Interviewer: The site on this DUF6894 domain-containing protein from Sphingomonas mixes greasy side chains with aspartates and exposed backbone. How can a nanobody cover the greasy parts without stranding polar groups away from water?

The target sequence is: MRYFFHINDGKDLRDSVGVEFASTHEARLQAVQTAGALIADNAHQFWAAEEWSMVVTDADNLILFMLTFNGTMAPAAEQLIRLPQHFLPQIGIPRSGA

The starting nanobody is: QVQLVESGGGLVQAGGSLRLSCAASGYLSSFYLMGWFRQAPGKEREGVAAMRPYIPATLYADSVKGRFTISRDKGKNTVYLQMDSLKPEDTATYYCAAEEYSGGENIWDHWGQGTQVTVSS

A model of the two together, with the target as the first chain:
Amino acid sequence: MRYFFHINDGKDLRDSVGVEFASTHEARLQAVQTAGALIADNAHQFWAAEEWSMVVTDADNLILFMLTFNGTMAPAAEQLIRLPQHFLPQIGIPRSGA
Amino acid sequence: QVQLVESGGGLVQAGGSLRLSCAASGYLSSFYLMGWFRQAPGKEREGVAAMRPYIPATLYADSVKGRFTISRDKGKNTVYLQMDSLKPEDTATYYCAAEEYSGGENIWDHWGQGTQVTVSS
Repeated sequence: MRYFFHINDGKDLRDSVGVEFASTHEARLQAVQTAGALIADNAHQFWAAEEWSMVVTDADNLILFMLTFNGTMAPAAEQLIRLPQHFLPQIGIPRSGA
Repeated sequence: QVQLVESGGGLVQAGGSLRLSCAASGYLSSFYLMGWFRQAPGKEREGVAAMRPYIPATLYADSVKGRFTISRDKGKNTVYLQMDSLKPEDTATYYCAAEEYSGGENIWDHWGQGTQVTVSS
């Protein structure tokens, strides 16, 4: 089956060629490896957009799965929120508005 | 501006091998495709090989399948074309090219100056 890896890093980057994989498991593994490499190599641009996403489709643009990566700044007064030492399970981290 | 610089061309006897290199001055992450084209005198430019820099996918012209291999160097902005079992008909100027991501059009945005490959019988 042919999988199409569309990326949005603040700009919509369409895949017009695609890649053949024998299974969805292989496509999902490749998606993670590709997303990790692209984010790492473009770390200087990561914070310029609200979200980094990859949408994987078939040839008819049916969404099969997607990956999202978000960075969240603390609310406007960063010094007001501290992660307590030794209080780590189940702590929710606040998100900035999207 | 992005610059592509080819190297590794030369004169080789039929049955021999050459390895072409294409060094990019920009980020490979900006490119959807990188590849090689060739043009012999009096002929139209033709695609030879292409790859996706961040996905293990390659494309080859039928005339070079099994003889040519495109690859990239890990951690470097360089794409290679290994050319084995060379034939006189492989004689051409070889161009490195790159396509940036686009809205679904295959438009090769960047080109090198070319490197000459001459295969003698």

Designer: All the structures and binding effects here are computed predictions, with no laboratory measurement behind them. Numbering runs sequentially along each chain, without an antibody scheme. At the start, the binder's CDR1 and CDR2 loops both reach target D15, CDR2 also lies against a helix and neighbouring strands, and CDR3 meets target L13. Each step edits the incumbent, the best design so far.

Interviewer: What comes of S102→G, in CDR3?

Designer: It ranks far higher and becomes the incumbent. The serine only grazes target R14, the glycine has no steady partner, and binder Y32 loses its hydrogen bond to the backbone of target S16. These contacts don't explain the gain, though glycine may allow a more favorable loop shape.

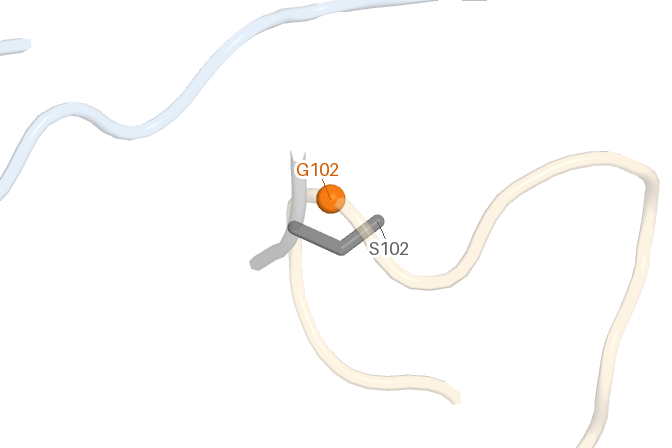
S102→G, with no target residue near enough to draw; close-ups show old side chains in gray, new ones in orange and target residues in blue. Dashes in these pictures mark polar contacts in a single prediction; the text counts only contacts that most of the models share.

Interviewer: And Y101→W, next door?

Designer: That ranks lower, so tyrosine stays. Both rings lie against target L13 and R14. Tryptophan also reaches target I7, and binder Y32 regains its lost bond, so the contacts offer no clear reason for the drop.

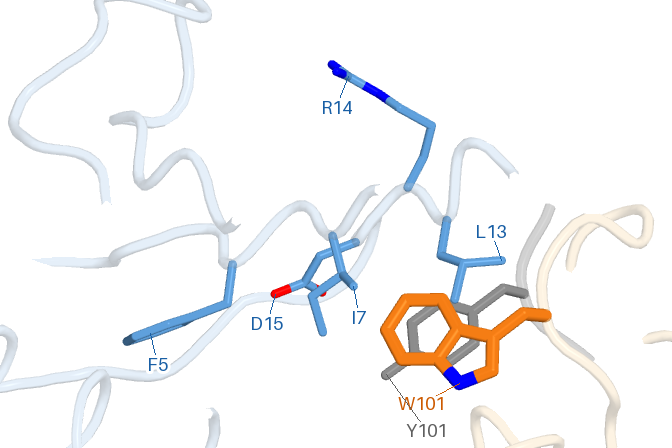
Y101→W beside target I7, L13 and R14.

Interviewer: How about Y27→W/Y32→L/R52→L/Y54→K?

Designer: It ranks far lower, and the binder cannot be placed reliably. In the incumbent, Y32 hydrogen-bonds to target D15 and R52 forms a salt bridge with it, while Y27 and Y54 bond to target H44 and D41. Removing the aspartates' partners is plausibly costly, but no single edit can be blamed.

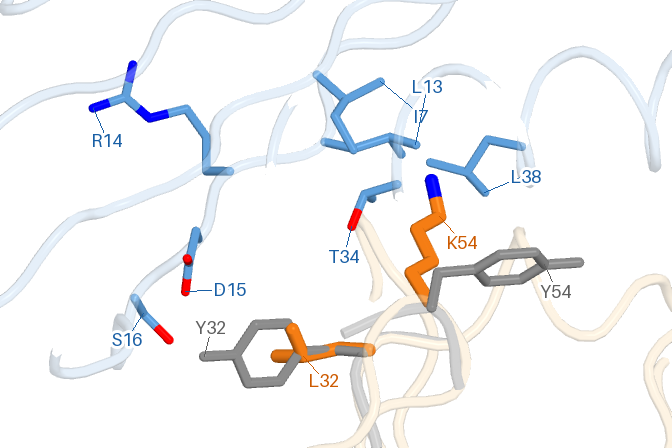
Y54→K/Y32→L laid onto the earlier design's pose, near target D15, T34 and L38.

Interviewer: What does S29→Y/Y32→N/I55→F/G103→R do?

Designer: This step ranks higher, and all four edits carry forward. In CDR1, S29 hydrogen-bonds to target N42, whereas Y29 rests against target D9, L38 and N42 and bonds to target D9 and W52. A ring tipped with a hydroxyl suits such mixed surroundings. In CDR2, F55 keeps the isoleucine's contacts with target F5 and V19 and adds Q30 and T34. Binder N32 gives up the tyrosine's hydrogen bonds but still touches target V17, and binder R52 gains a bond to the backbone of target G18. Position 103 has no steady partner before or after. The credit belongs to the set.

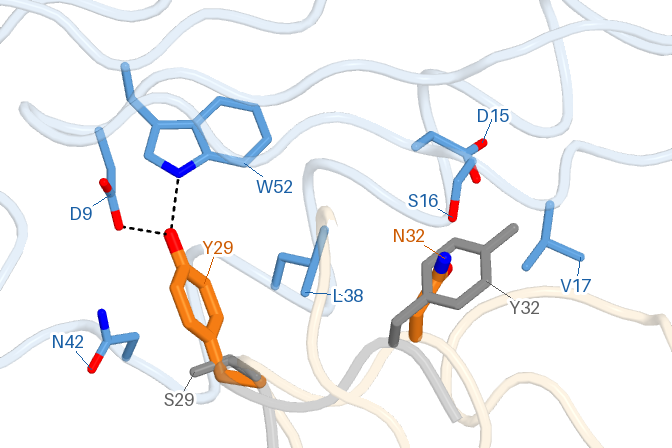
S29→Y/Y32→N among target D9, D15, V17, L38, N42 and W52.

Interviewer: And F55→H on its own?

Designer: Histidine ranks lower. It still meets target F5, V19 and T34 but loses Q30. I infer that a smaller, more polar ring is a poorer match for this largely hydrophobic patch.

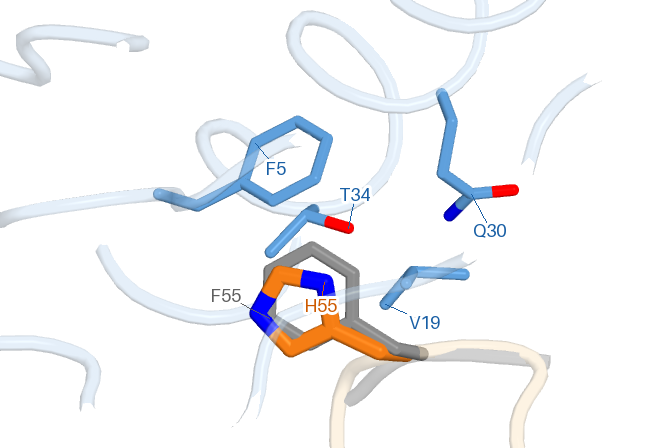
F55→H with target F5, V19, Q30 and T34.

Interviewer: Where does Y27→K/Y101→W/E105→P land?

Designer: It ranks higher, giving a new incumbent. Binder position 27 trades contact with target H44 for a hydrogen bond to the backbone of target D41. Binder W101 keeps target L13 and D15 and exchanges R14 for I7, while P105, like the glutamate, only brushes target S16. Since Y101→W alone ranks lower in the earlier background, either its companions supply the gain or its value depends on its surroundings.

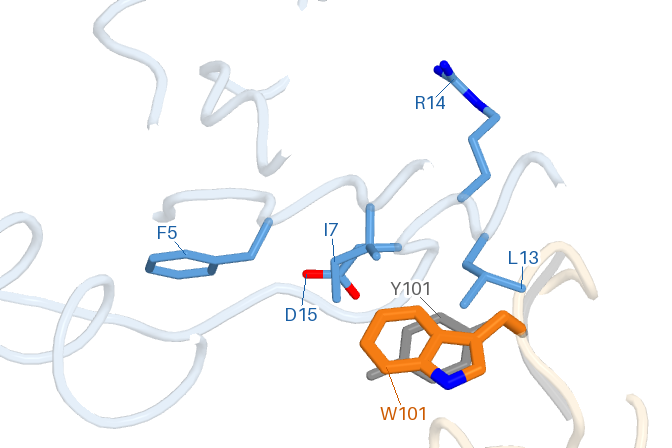
Y101→W with target I7, L13, R14 and D15.

Interviewer: What happens with Y29→L/R52→M/G102→N?

Designer: The design ranks far lower. Binder L29 cannot make the tyrosine's bonds to target D9 and W52. Binder M52 still covers target V17 and V19, but loses the salt bridge to D15 and the bond to G18. The incumbent's salt bridge from framework R72 to target D41 also goes. Binder N102 adds hydrogen bonds to the target backbone at D12 and R14, apparently too little to compensate.

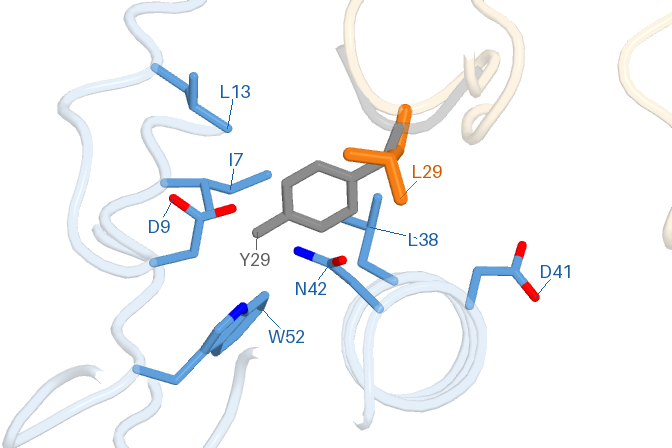
Y29→L near target D9, D41, N42 and W52.

Interviewer: And Y29→K/R52→L/Y54→F/F55→G?

Designer: Far lower, with no dependable pose from which to read new contacts. The edits remove the binder hydroxyls facing target D9 and D41, the charge facing D15 and the ring covering F5 and V19. Together those losses probably leave too little to position the binder.

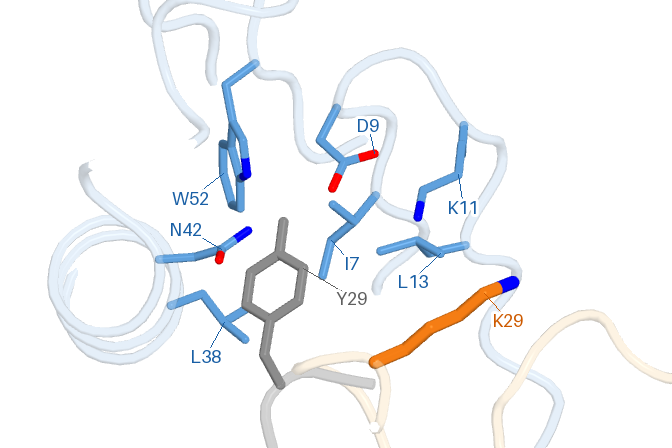
Y29→K laid onto the earlier design's pose, near target D9, L38 and W52.

Interviewer: How does Y29→L/R52→K/W101→Y/G102→Y fare?

Designer: It also ranks far lower. Binder K52 preserves the salt bridge to target D15, but loses arginine's contact with V17 and its bond to the G18 backbone. Binder L29 lacks the bonds to target D9 and W52, and binder K27 and R72 let go of target D41. The new CDR3 tyrosines both touch target R14. Keeping the charge pair is evidently not enough to rescue this combination.

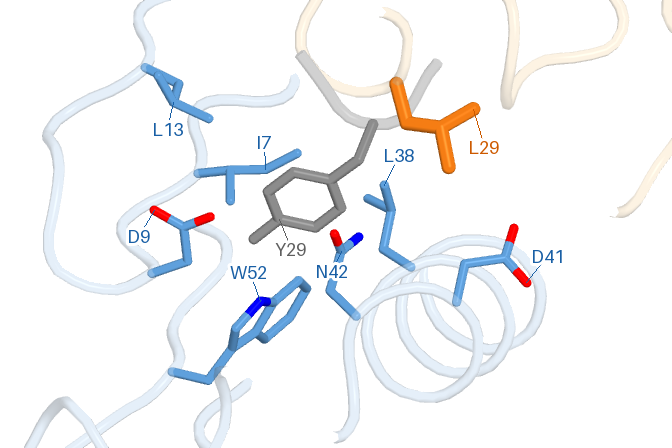
Y29→L with target D9, L38, D41 and W52.

Interviewer: What about I107→D?

Designer: The ranking is about the same, and the incumbent stays. Neither side chain at this CDR3 position holds a steady target contact. Binder K27 loses its bond to target D41 with no evident cost.

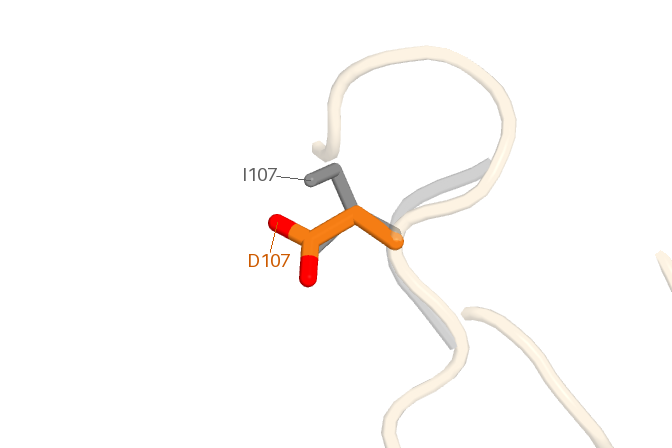
I107→D, with no target residue close enough to draw.

Interviewer: What does Y29→L do alone?

Designer: It ranks lower. Leucine keeps contact with target N42, but loses L13 and L38 along with the hydrogen bonds to target D9 and W52. This isolates a contribution from binder Y29, and suggests that other edits add to the larger drops in the combinations containing Y29→L.

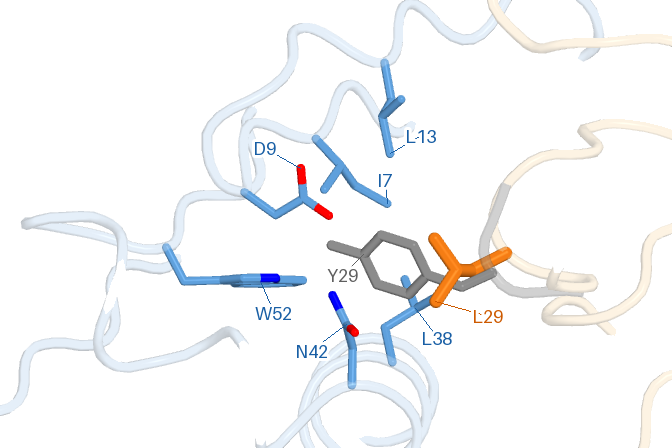
Y29→L beside target D9, L13, L38, N42 and W52.

Interviewer: And L33→T/P56→G/A57→Y/E99→L?

Designer: That comes out roughly level and is not kept. Binder T33 and G56 draw back from target V17 and Q30, while Y57 meets target V19 as alanine does. Binder L99 replaces a hydrogen bond to target S16 with contact on V17, and the salt bridge from binder R72 disappears. These positions may be tolerant, or gains and losses may cancel.

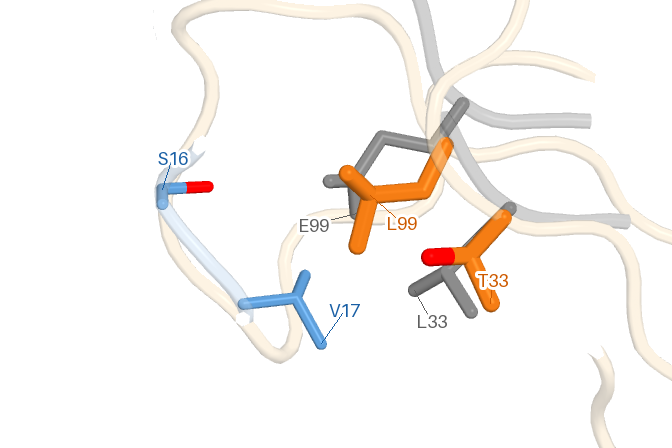
E99→L/L33→T with target S16 and V17.

Interviewer: How about G104→Y?

Designer: The ranking is essentially unchanged, so glycine stays. It only skims target S16, and the tyrosine finds no lasting partner, so the added ring seems to have nothing to do.

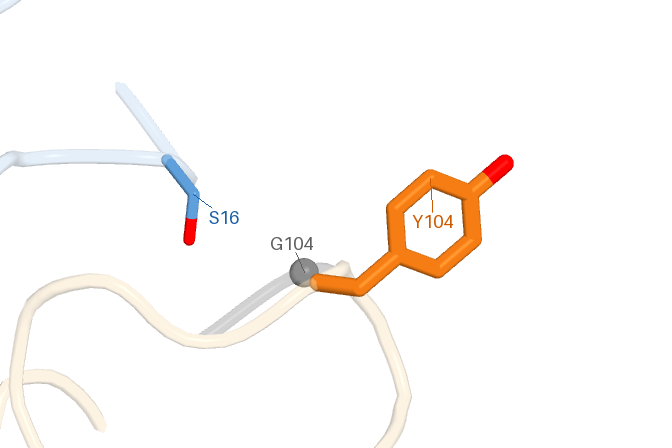
G104→Y near target S16.

Interviewer: What follows from N32→L/R52→Y/F55→L/G104→H?

Designer: A far lower ranking. Binder Y52 hydrogen-bonds to target D15 and the G18 backbone but has no charge for a salt bridge, and binder L32 replaces a hydrogen bond to that aspartate with a nonpolar contact. Binder L55 keeps the phenylalanine's neighbours, H104 has no steady partner, and R72 loses its salt bridge. Covering target D15 without balancing its charge is one plausible cause.

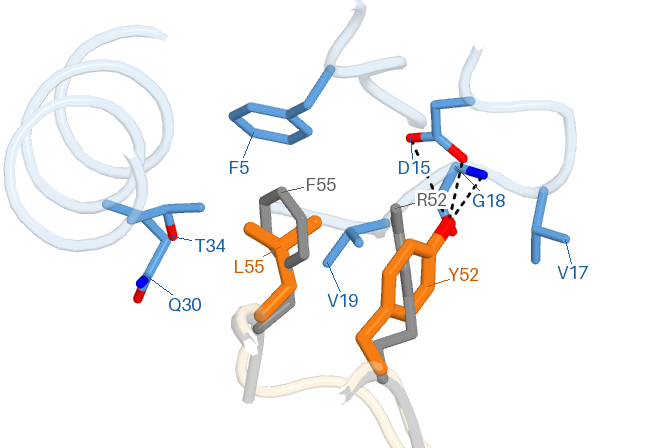
R52→Y/F55→L among target F5, D15, G18, V19 and T34.

Interviewer: And Y29→F/N32→Q/W101→M?

Designer: This one ranks lower. Without the hydroxyl, binder F29 loses the bonds to target D9 and W52 and sits against D41 and N42. Binder Q32 bonds to target S16 in place of D15, while binder M101 retains the tryptophan's contacts and adds target R14. The lost polar pairings may be responsible, though the edits are not separated.

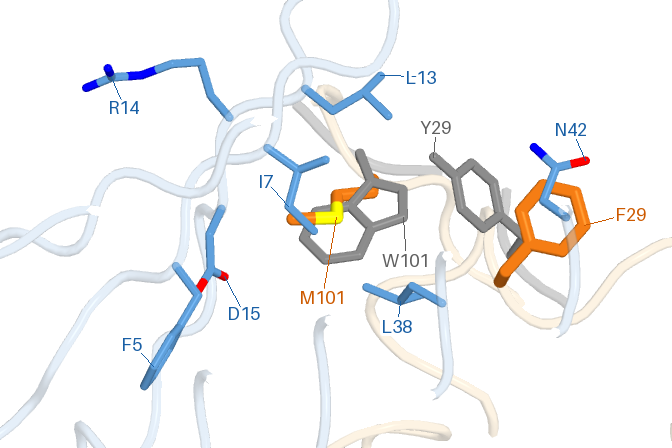
W101→M/Y29→F with target I7, L13, R14, D15 and N42.

Interviewer: Where does Y29→N/N32→H/Y54→I rank?

Designer: Far lower than the incumbent. Binder I54 keeps its backbone hydrogen bond to target T34 and its contact with L38, but loses A37 and D41. Binder N29 bonds to target D41 instead of D9 and W52, and binder H32 touches target D15 without a hydrogen bond. The backbone pairing of binder G102 with target R14 also goes, as does the salt bridge from binder R72, suggesting a widespread disturbance.

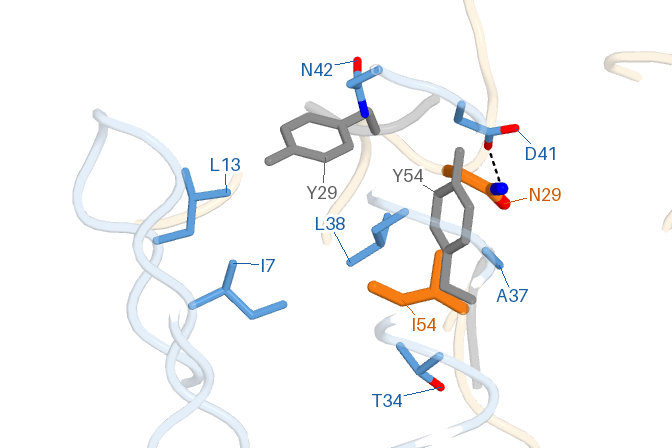
Y54→I/Y29→N beside target T34, A37, L38, D41 and N42.

Interviewer: What about Y54→D/F55→T/R103→T?

Designer: It ranks far lower, and its placement is uncertain. Binder R103 only grazes target S16, but the two CDR2 rings cover target F5, V19, A37 and L38. Losing that cover probably hurts, and the new aspartate could repel target D41.

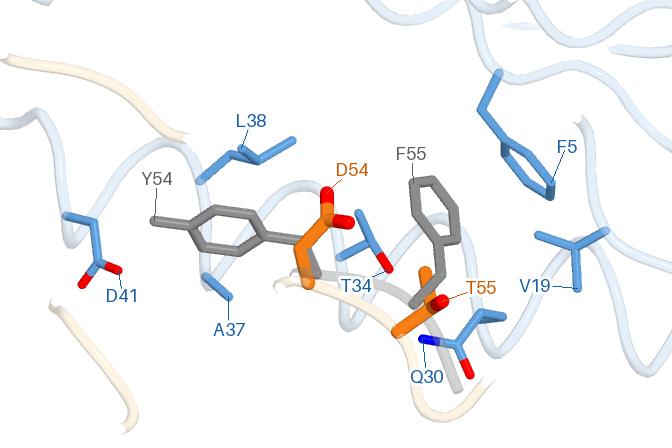
Y54→D/F55→T laid onto the earlier design's pose, near target F5, V19, L38 and D41.

Interviewer: And Y29→W/Y54→V/F55→L/R103→L?

Designer: This step ranks far lower, and no trustworthy pose emerges. The replacements are hydrophobic, but they change the shapes at the interface and remove the tyrosine hydroxyls that face target D9, W52 and D41. My inference is that greasiness alone cannot satisfy this site.

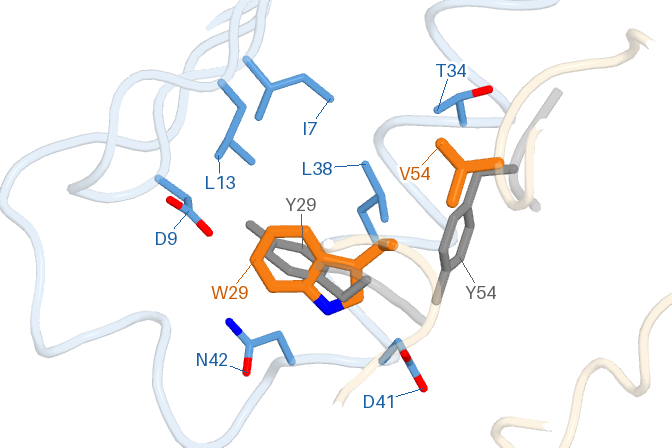
Y29→W/Y54→V with target D9, T34, L38, D41 and N42.

Interviewer: Which design is best overall?

Designer: The incumbent carrying Y27→K/S29→Y/Y32→N/I55→F/Y101→W/S102→G/G103→R/E105→P. It ranks far higher than the start, and its interface is predicted with confidence.

Its sequence is: QVQLVESGGGLVQAGGSLRLSCAASGKLYSFNLMGWFRQAPGKEREGVAAMRPYFPATLYADSVKGRFTISRDKGKNTVYLQMDSLKPEDTATYYCAAEEWGRGPNIWDHWGQGTQVTVSS

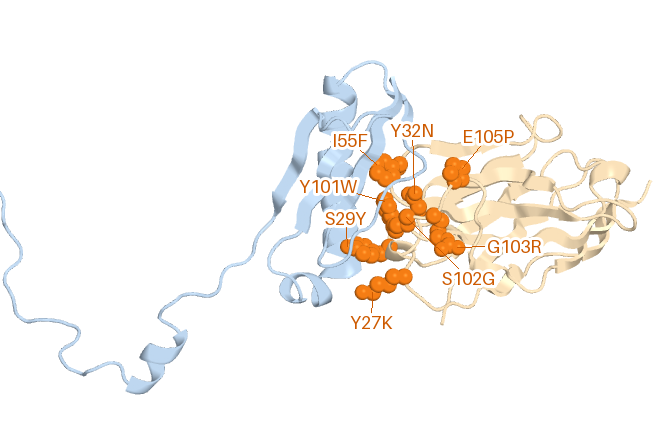
The whole final complex, with the target pale blue, the binder pale orange and side chains that differ from the start as orange spheres.

Interviewer: So what does this target want from a binder?

Designer: The predictions favor aromatic cover for its hydrophobic patches, with polar partners for the aspartates among them. Single edits support three binder choices: tyrosine at 29, reaching target D9 and W52; a nonpolar ring at 55, over target F5 and V19; and glycine at 102, whose backbone pairs with target R14 in the final design.

They also favor binder R52, with a hydrogen-bonding neighbour at 32, facing target D15, and binder Y54 lying along the helix and bonding to target D41. Every variant that replaces binder R52 or Y54 ranks far lower, though always alongside other edits. Binder position 101 supplies a bulky side chain against target L13, with mixed evidence on which is best, while the edits at 104 and 107 make little difference.

The things to avoid are leucine at binder 29, histidine at 55, and combinations that replace the arginine at 52 or strip the rings and hydroxyls from 29 and 54.